# A minibinder against a Dictyoglomus Fur protein

The starting design is a 64-residue, three-helix minibinder that lays its first two helices against a Fur-family ferric uptake regulator from Dictyoglomus.

Target: MSLKESLKERGIRLSKPRLMVLEFFENNPSGHFSINEIYENLKKQSKNISFTSVYRTCKLLERLGYIKAITFEERHVHYESNSKPHLHIQCIYCGKREEREFKNWNEILKILPVDEKEYLITSCNINILGVCKECKEKINKKEE

Starting binder: QNPADELAMRNLMLMMREAAEGKAEGVSLEEQYEDALDFIREHFPDPAVKEQAFRRAREFFRSQ

Here is the predicted structure of the unmutated complex.
């Protein structure tokens, strides 16, 4: 089911500002952006878009789980898409973090113990904790 | 002079200018005031600047 169809089924009207912000995130699935960055990009495409409408749309999408807010050290609020499932991997020893995307999201959905008749799935994030190769080698050497 | 407070104030001023110009089609002034208050709560890390922002927003929207 497409994101547009998902929003329509929830009774959410797809106004021009809403479509523009959705399209922005579809075209930038791996990025994170401040409201200003989103607004400035969309203003180049349509002079009639307002900052207020971009802000309201971001808040709506965040509330529905399609994007999420991220706060950086400077306390700037940024948004990133929740529409593509991500796998996050972190080494518990050195703290190295990696992020990967699923190639076959629809296949992953089929194996999850979630009844799609009871829940409209809007996002999925998987966090894996492990030991990277470099740390694994260091641990093995110390035990010897 | 926190850069986050400076950026937030510029954005708040833009929201208020849009309210005065009627640019947010289909959004009432009451809704735009509530948007401004929510924005201030979330985007101003310095409490003194946040309080100033609340006062400016309240004064502005009362005059509209």
């Amino acid at each position: 089911m497409s994101l547009k169809e998902s929003l329509k089924e929830r009774g959410i009207r797809l106004s021009k500002p809403r479509l523009m912000v959705l399209e922005f995130f579809e075209n930038n699935p791996s990025g994170h952006f401040s409201i200003n960055e989103i607004y400035e990009n969309l203003k180049k495409q349509s002079k009639n878009i307002s900052f207020t409408s971009v802000y309201r749309t971001c808040k709506l999408l965040e509330r529905l789980g399609y994007i999420k807010a991220i706060t950086f050290e400077e306390r700037h609020v940024h948004y990133e898409s929740n529409s593509k499932p991500h796998l996050h991997i972190q080494c518990i020893y050195c703290g190295k973090r990696e992020e990967r995307e699923f190639k076959n999201w629809n296949e992953i959905l089929k194996i999850l113990p979630v009844d799609e008749k009871e829940y409209l799935i809007t996002s999925c994030n998987i966090n894996i904790l492990g030991v990277c190769k470099e740390c694994k080698e260091k641990i093995n050497k110390k035990e010897e | 002079q926190n850069p986050a407070d400076e950026l937030a104030m510029r954005n708040l001023m833009l929201m208020m200018r849009e309210a005065a110009e009627g640019k947010a089609e289909g959004v009432s002034l009451e809704e735009q005031y509530e948007d401004a208050l929510d924005f201030i709560r979330e985007h101003f890390p310095d409490p003194a600047v946040k309080e100033q922002a609340f006062r400016r927003a309240r004064e502005f929207f009362r005059s509209q």

Helix 1 covers target N36, Y39 and F51, while helix 2 crosses target Y55 and forms salt bridges with target R56 and K59. All structures and outcomes here come from computation, with nothing measured experimentally. Each variant changes the best binder so far, the incumbent, and is compared with it.

## Helix 1 and the surface around target F51

The first variant combines L7->E and N11->L. Binder L7 rests against target N36, while binder N11 hydrogen-bonds to that residue and touches target F51. The variant ranks better and becomes the incumbent. E7 now supplies the hydrogen bond, and L11 lies against both target residues, probably giving the aromatic ring a more suitable nonpolar neighbor.

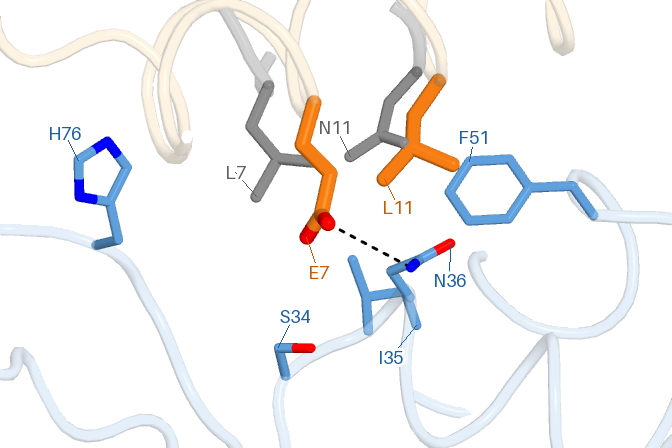
L7->E and N11->L are shown by target N36 and F51, with old side chains gray, new ones orange and target residues blue. Here and below, any dashes link polar atoms that lie close in one sampled model; a bond that most other predictions lack is treated as absent in the text.

Next come A4->H, E18->M and P45->E. A4 touches target H76, P45 touches target R75, and E18 hydrogen-bonds to target T52 and the backbone of F51 and T52. The modelled interface deteriorates sharply. H4 keeps its contact and E45 adds a hydrogen bond to target H76, but methionine cannot reproduce the bonds of E18, the likeliest cause.

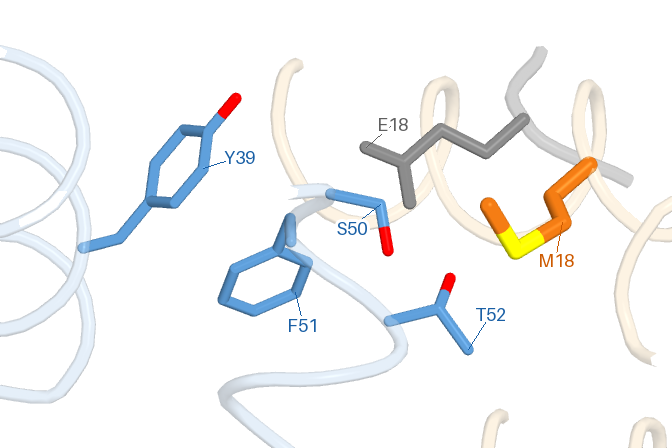
E18->M is shown beside target S50, F51 and T52.

E18->Q alters the same glutamate, alongside D35->G, where the aspartate meets target Y55 and pairs with target R56. This is a poorer predicted binder. Q18 bonds to target Y39 and the F51 backbone but no longer to T52. Glycine forfeits the salt bridge and may loosen helix 2, so either change could be responsible.

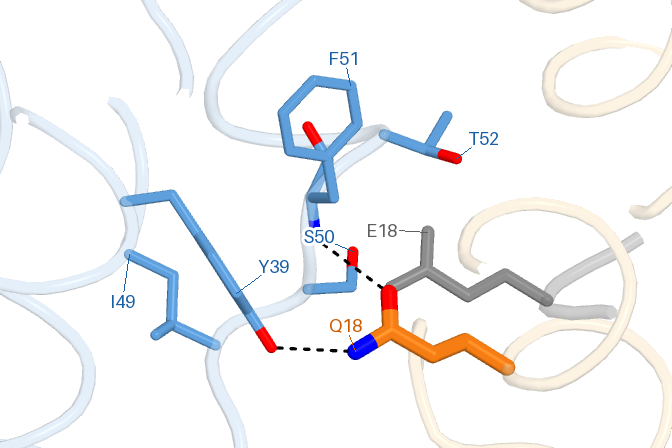
E18->Q appears with target Y39, F51 and T52.

L11->F enlarges the leucine against target N36 and F51, while E42->D shortens a glutamate that bonds to target Y55 and K59. The pair ranks worse. F11 also reaches target Y39, and D42 keeps the salt bridge, but its hydrogen bond to Y55 is gone, as is binder M15's contact there. A looser fit around that tyrosine may be the cost.

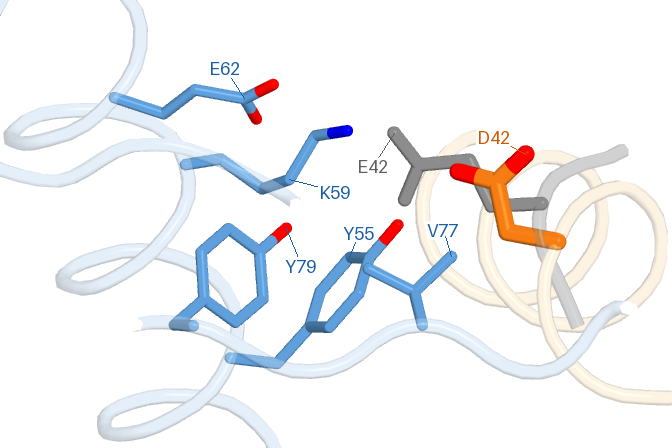
E42->D is drawn near target Y55, K59 and E62.

A4->M, L11->A and P45->T replace residues touching, respectively, target H76, the N36 and F51 pair, and R75. The modelled interface deteriorates. M4 and T45 preserve their contacts, and M4 adds target E74, but A11 loses target N36, suggesting that alanine underfills this site.

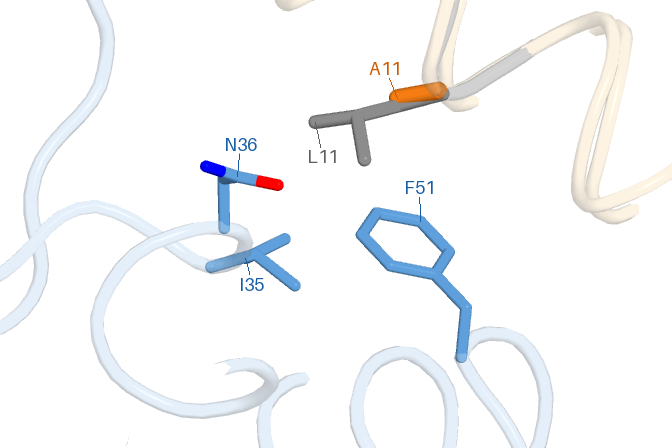
L11->A is shown facing target I35, N36 and F51.

## The connecting loop and target T52

A24->K changes a loop residue resting on target T52, and E31->K changes a salt-bridge partner of target R56. The result is a poorer predicted binder. Both lysines still touch those residues, but K31 puts a positive charge beside an arginine, a plausible penalty.

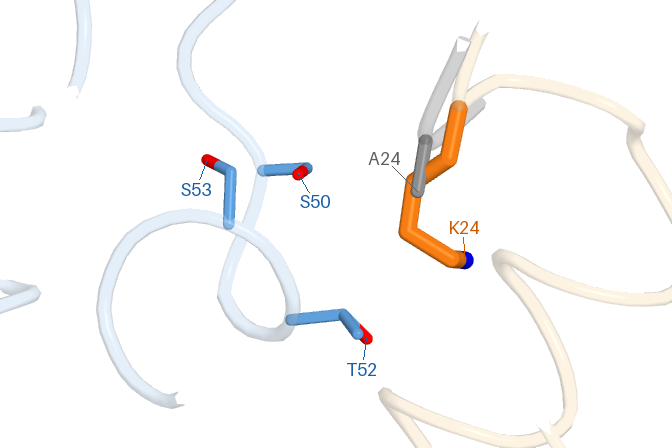
A24->K appears beside target S50, T52 and S53.

In D5->S, K23->L and A24->L, the aspartate has no lasting contact, the lysine grazes target S50, and the alanine meets target T52. The variant ranks about level, and the incumbent stays. Of the new residues, only L24 steadily touches the target, still at T52, so position 24 seems to tolerate extra bulk.

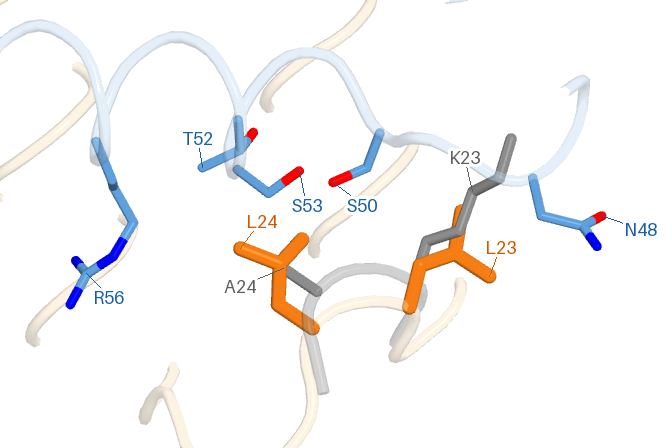
K23->L and A24->L are drawn near target S50 and T52.

## Helix 1 near target N36 and H76

E7->N and L11->V shorten two residues that meet target N36, the first through a hydrogen bond. This variant ranks far worse. N7 only brushes target H76, and V11 retains only target F51. Both seem too short to reach N36, and both favor a helix less than the residues they replace.

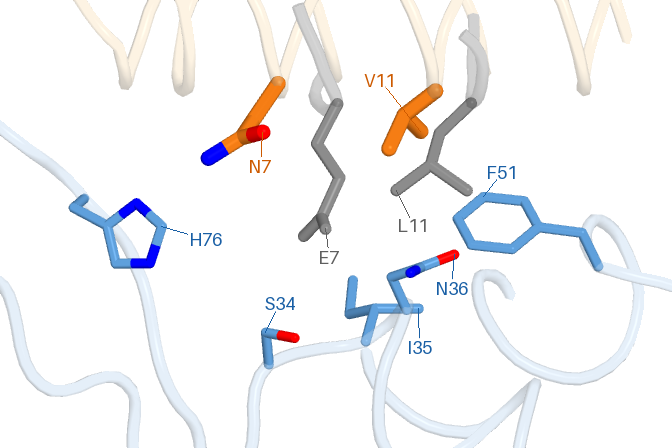
E7->N and L11->V are shown with target N36, F51 and H76.

L11->E, E18->A and P45->Y replace the leucine over target F51, the glutamate bonded to target F51 and T52, and the proline by target R75. Predicted binding is much poorer. E11 and Y45 form new hydrogen bonds, but A18 makes none. Losing the E18 bonds and placing a charge against an aromatic ring probably outweigh the gains.

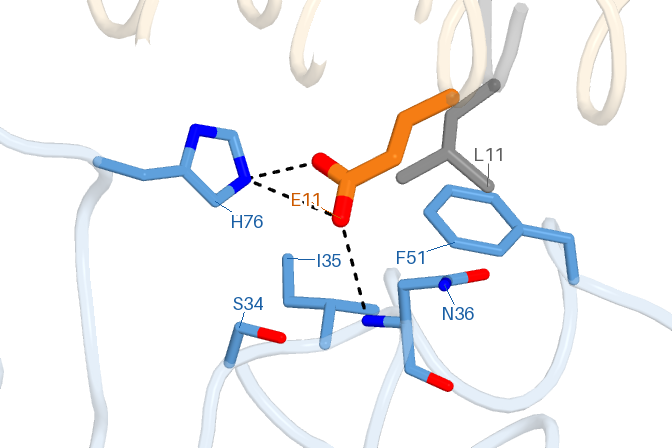
L11->E appears among target N36, F51 and H76.

Another variant carries A4->V, E6->R and V49->M. Of the old residues, only A4 steadily touches the target, at H76. The modelled interface improves, and all three changes pass into the incumbent. V4 stays against H76, which now hydrogen-bonds to binder E7, while R6 and M49 make no lasting target contact. Valine may fit more snugly, or the other changes may act indirectly; their effects cannot be separated.

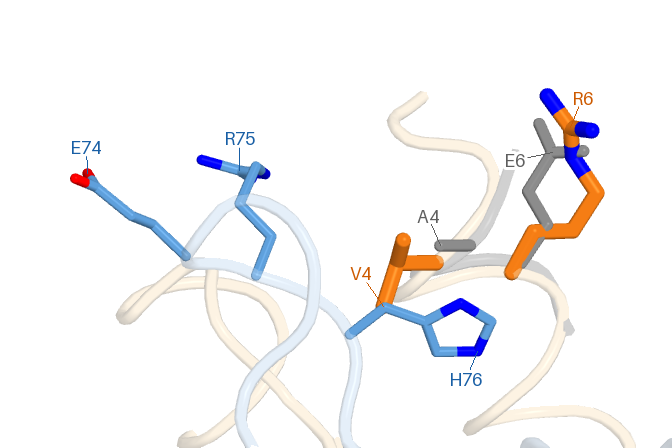
A4->V and E6->R are drawn with target E74, R75 and H76.

## The aromatic patch and target R56

V4->S, M15->H and D35->E come together. V4 touches target H76, M15 spans target F51 and Y55, and D35 meets target Y55 and R56. The variant ranks far worse. S4 keeps its contact, H15 bonds to target T52 and E35 retains the salt bridge, but neither H15 nor E35 lies against Y55, and binder E31 loses its bridge. Uncovering the tyrosine likely contributes.

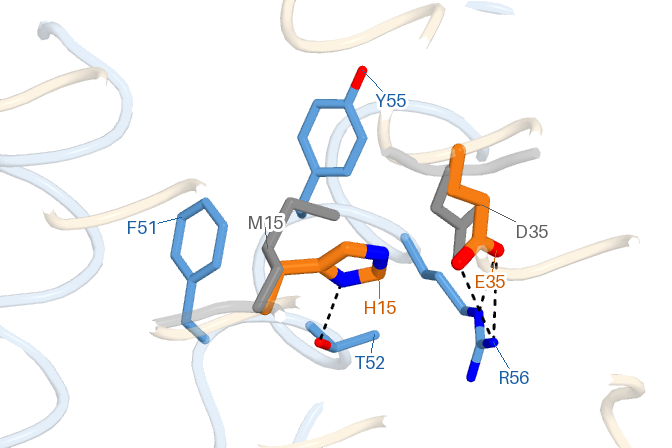
M15->H and D35->E are shown by target F51, T52, Y55 and R56.

R10->E replaces an arginine hydrogen-bonded to target N36, and L14->S a leucine nestled against target Y39 and F51. The modelled interface deteriorates greatly. E10 has no lasting contact, and S14 merely grazes F51. Both the missing bond and the lost nonpolar cover probably matter.

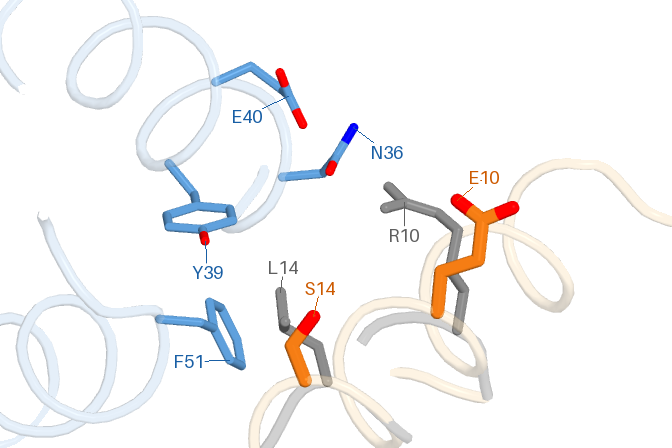
R10->E and L14->S appear opposite target N36, Y39, E40 and F51.

With N2->W, V27->T and D38->L, the asparagine has no steady partner, the valine leans on target R56, and the aspartate skims target Y55. This is a poorer predicted binder. W2 finds no partner and L38 reaches target K59, but T27 scarcely meets target R56, which also loses its bridge to binder E31. Disturbing that arginine's surroundings may explain the result.

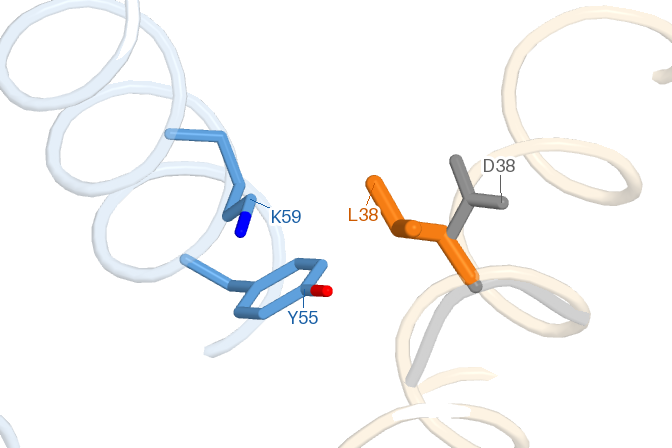
D38->L is drawn beside target Y55 and K59.

## The rim of the interface and beyond

M13->R and R56->E, the latter at the binder's own R56 in helix 3, change residues without steady target contacts. The ranking is essentially unchanged, and neither is kept. The new side chains also stay clear of the target, which probably explains the tolerance.

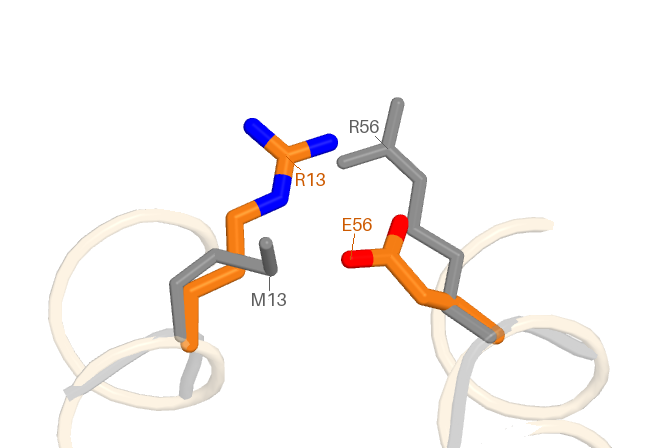
M13->R and R56->E are shown on the binder, with no target residue close enough to draw.

E7->I, A24->V and V27->P replace a glutamate touching target N36 and bonded to H76, and loop residues against target T52 and R56. The variant ranks worse. Packing persists at each position, but isoleucine cannot make the hydrogen bond, and binder E31 loses its salt bridge, perhaps because proline reshapes the loop.

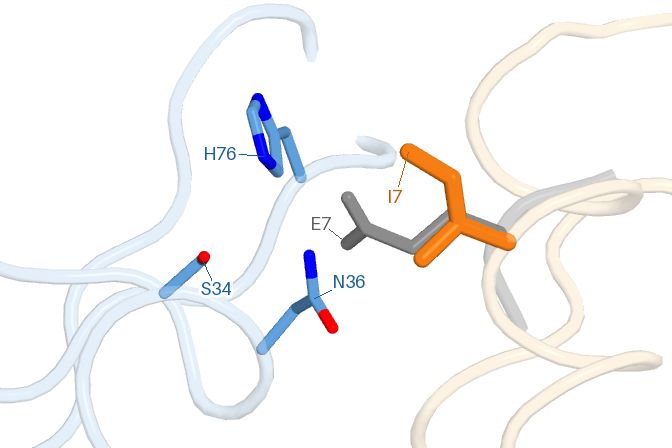
E7->I appears near target S34, N36 and H76.

D5->F, E7->M and K23->A alter the partnerless aspartate, that same glutamate, and the lysine skimming target S50. The result is a far poorer predicted binder. F5 finds no partner, A23 still skims S50, M7 touches target N36 without bonding to H76, and binder P45 leaves target R75. The lost bond may contribute, but the contacts do not explain so large a drop.

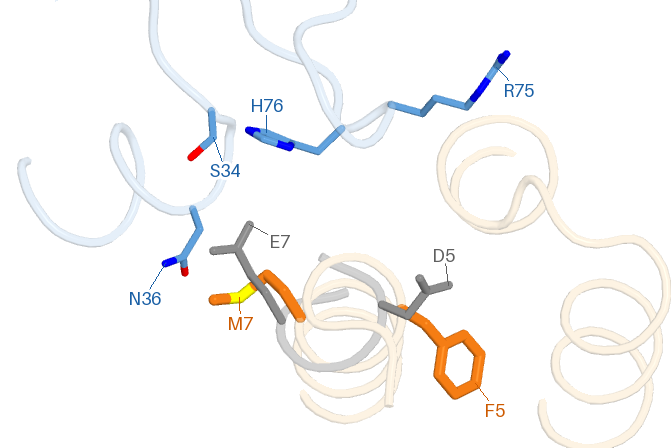
D5->F and E7->M are drawn with target N36, R75 and H76.

R10->I, E42->I and P45->Y replace a hydrogen-bond partner of target N36, a salt-bridge partner of target K59, and a neighbor of target R75. The modelled interface deteriorates severely. Y45 keeps its contact, but I10 disengages and I42 only brushes the surface. Binder D38 now pairs with K59, apparently without making up for the lost polar contacts.

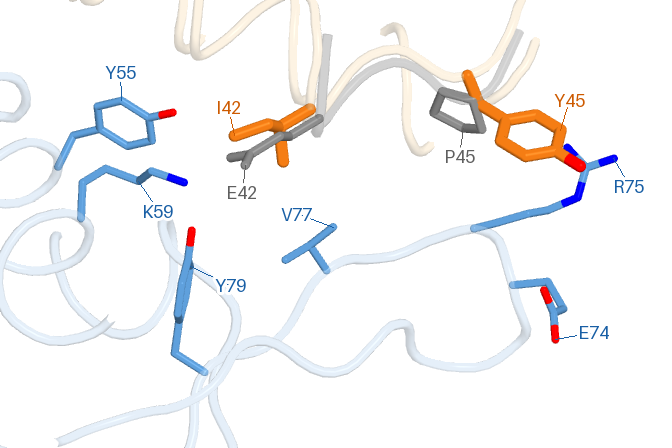
E42->I and P45->Y are shown near target Y55, K59, R75 and V77.

## The whole interface

The best design carries A4->V, E6->R, L7->E, N11->L and V49->M. It ranks far better than the start, and its interface is predicted with confidence.

Final binder: QNPVDREAMRLLMLMMREAAEGKAEGVSLEEQYEDALDFIREHFPDPAMKEQAFRRAREFFRSQ

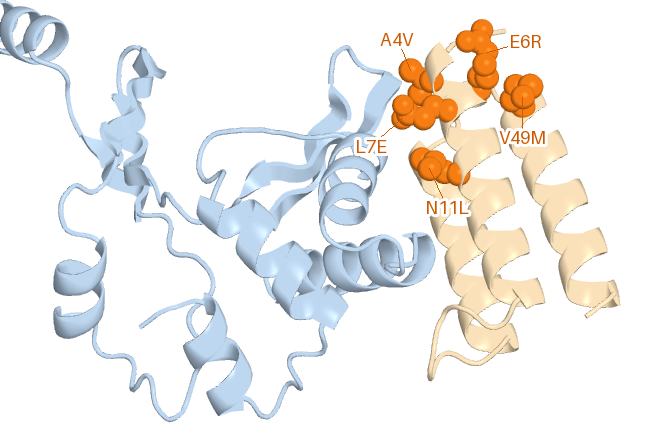
The final complex shows the target in pale blue and the binder in pale orange, with changed side chains as orange spheres.

The predictions favor a nonpolar center, with binder L11, L14, M15 and F39 covering target Y39, F51 and Y55. Around it they favor polar side chains of suitable reach: E18 for target T52 and the adjoining backbone, E7 and R10 for target N36 and H76, E31 and D35 for target R56, and E42 for target K59. Valine suits position 4, while binder positions 13, 24 and 56 appear more permissive.

Because the changes come in groups, each preference is an inference. The pattern argues against removing the glutamate at binder position 7 or 18, resizing L11, putting polar residues at 11, 14 or 15, or giving up the salt bridges along helix 2.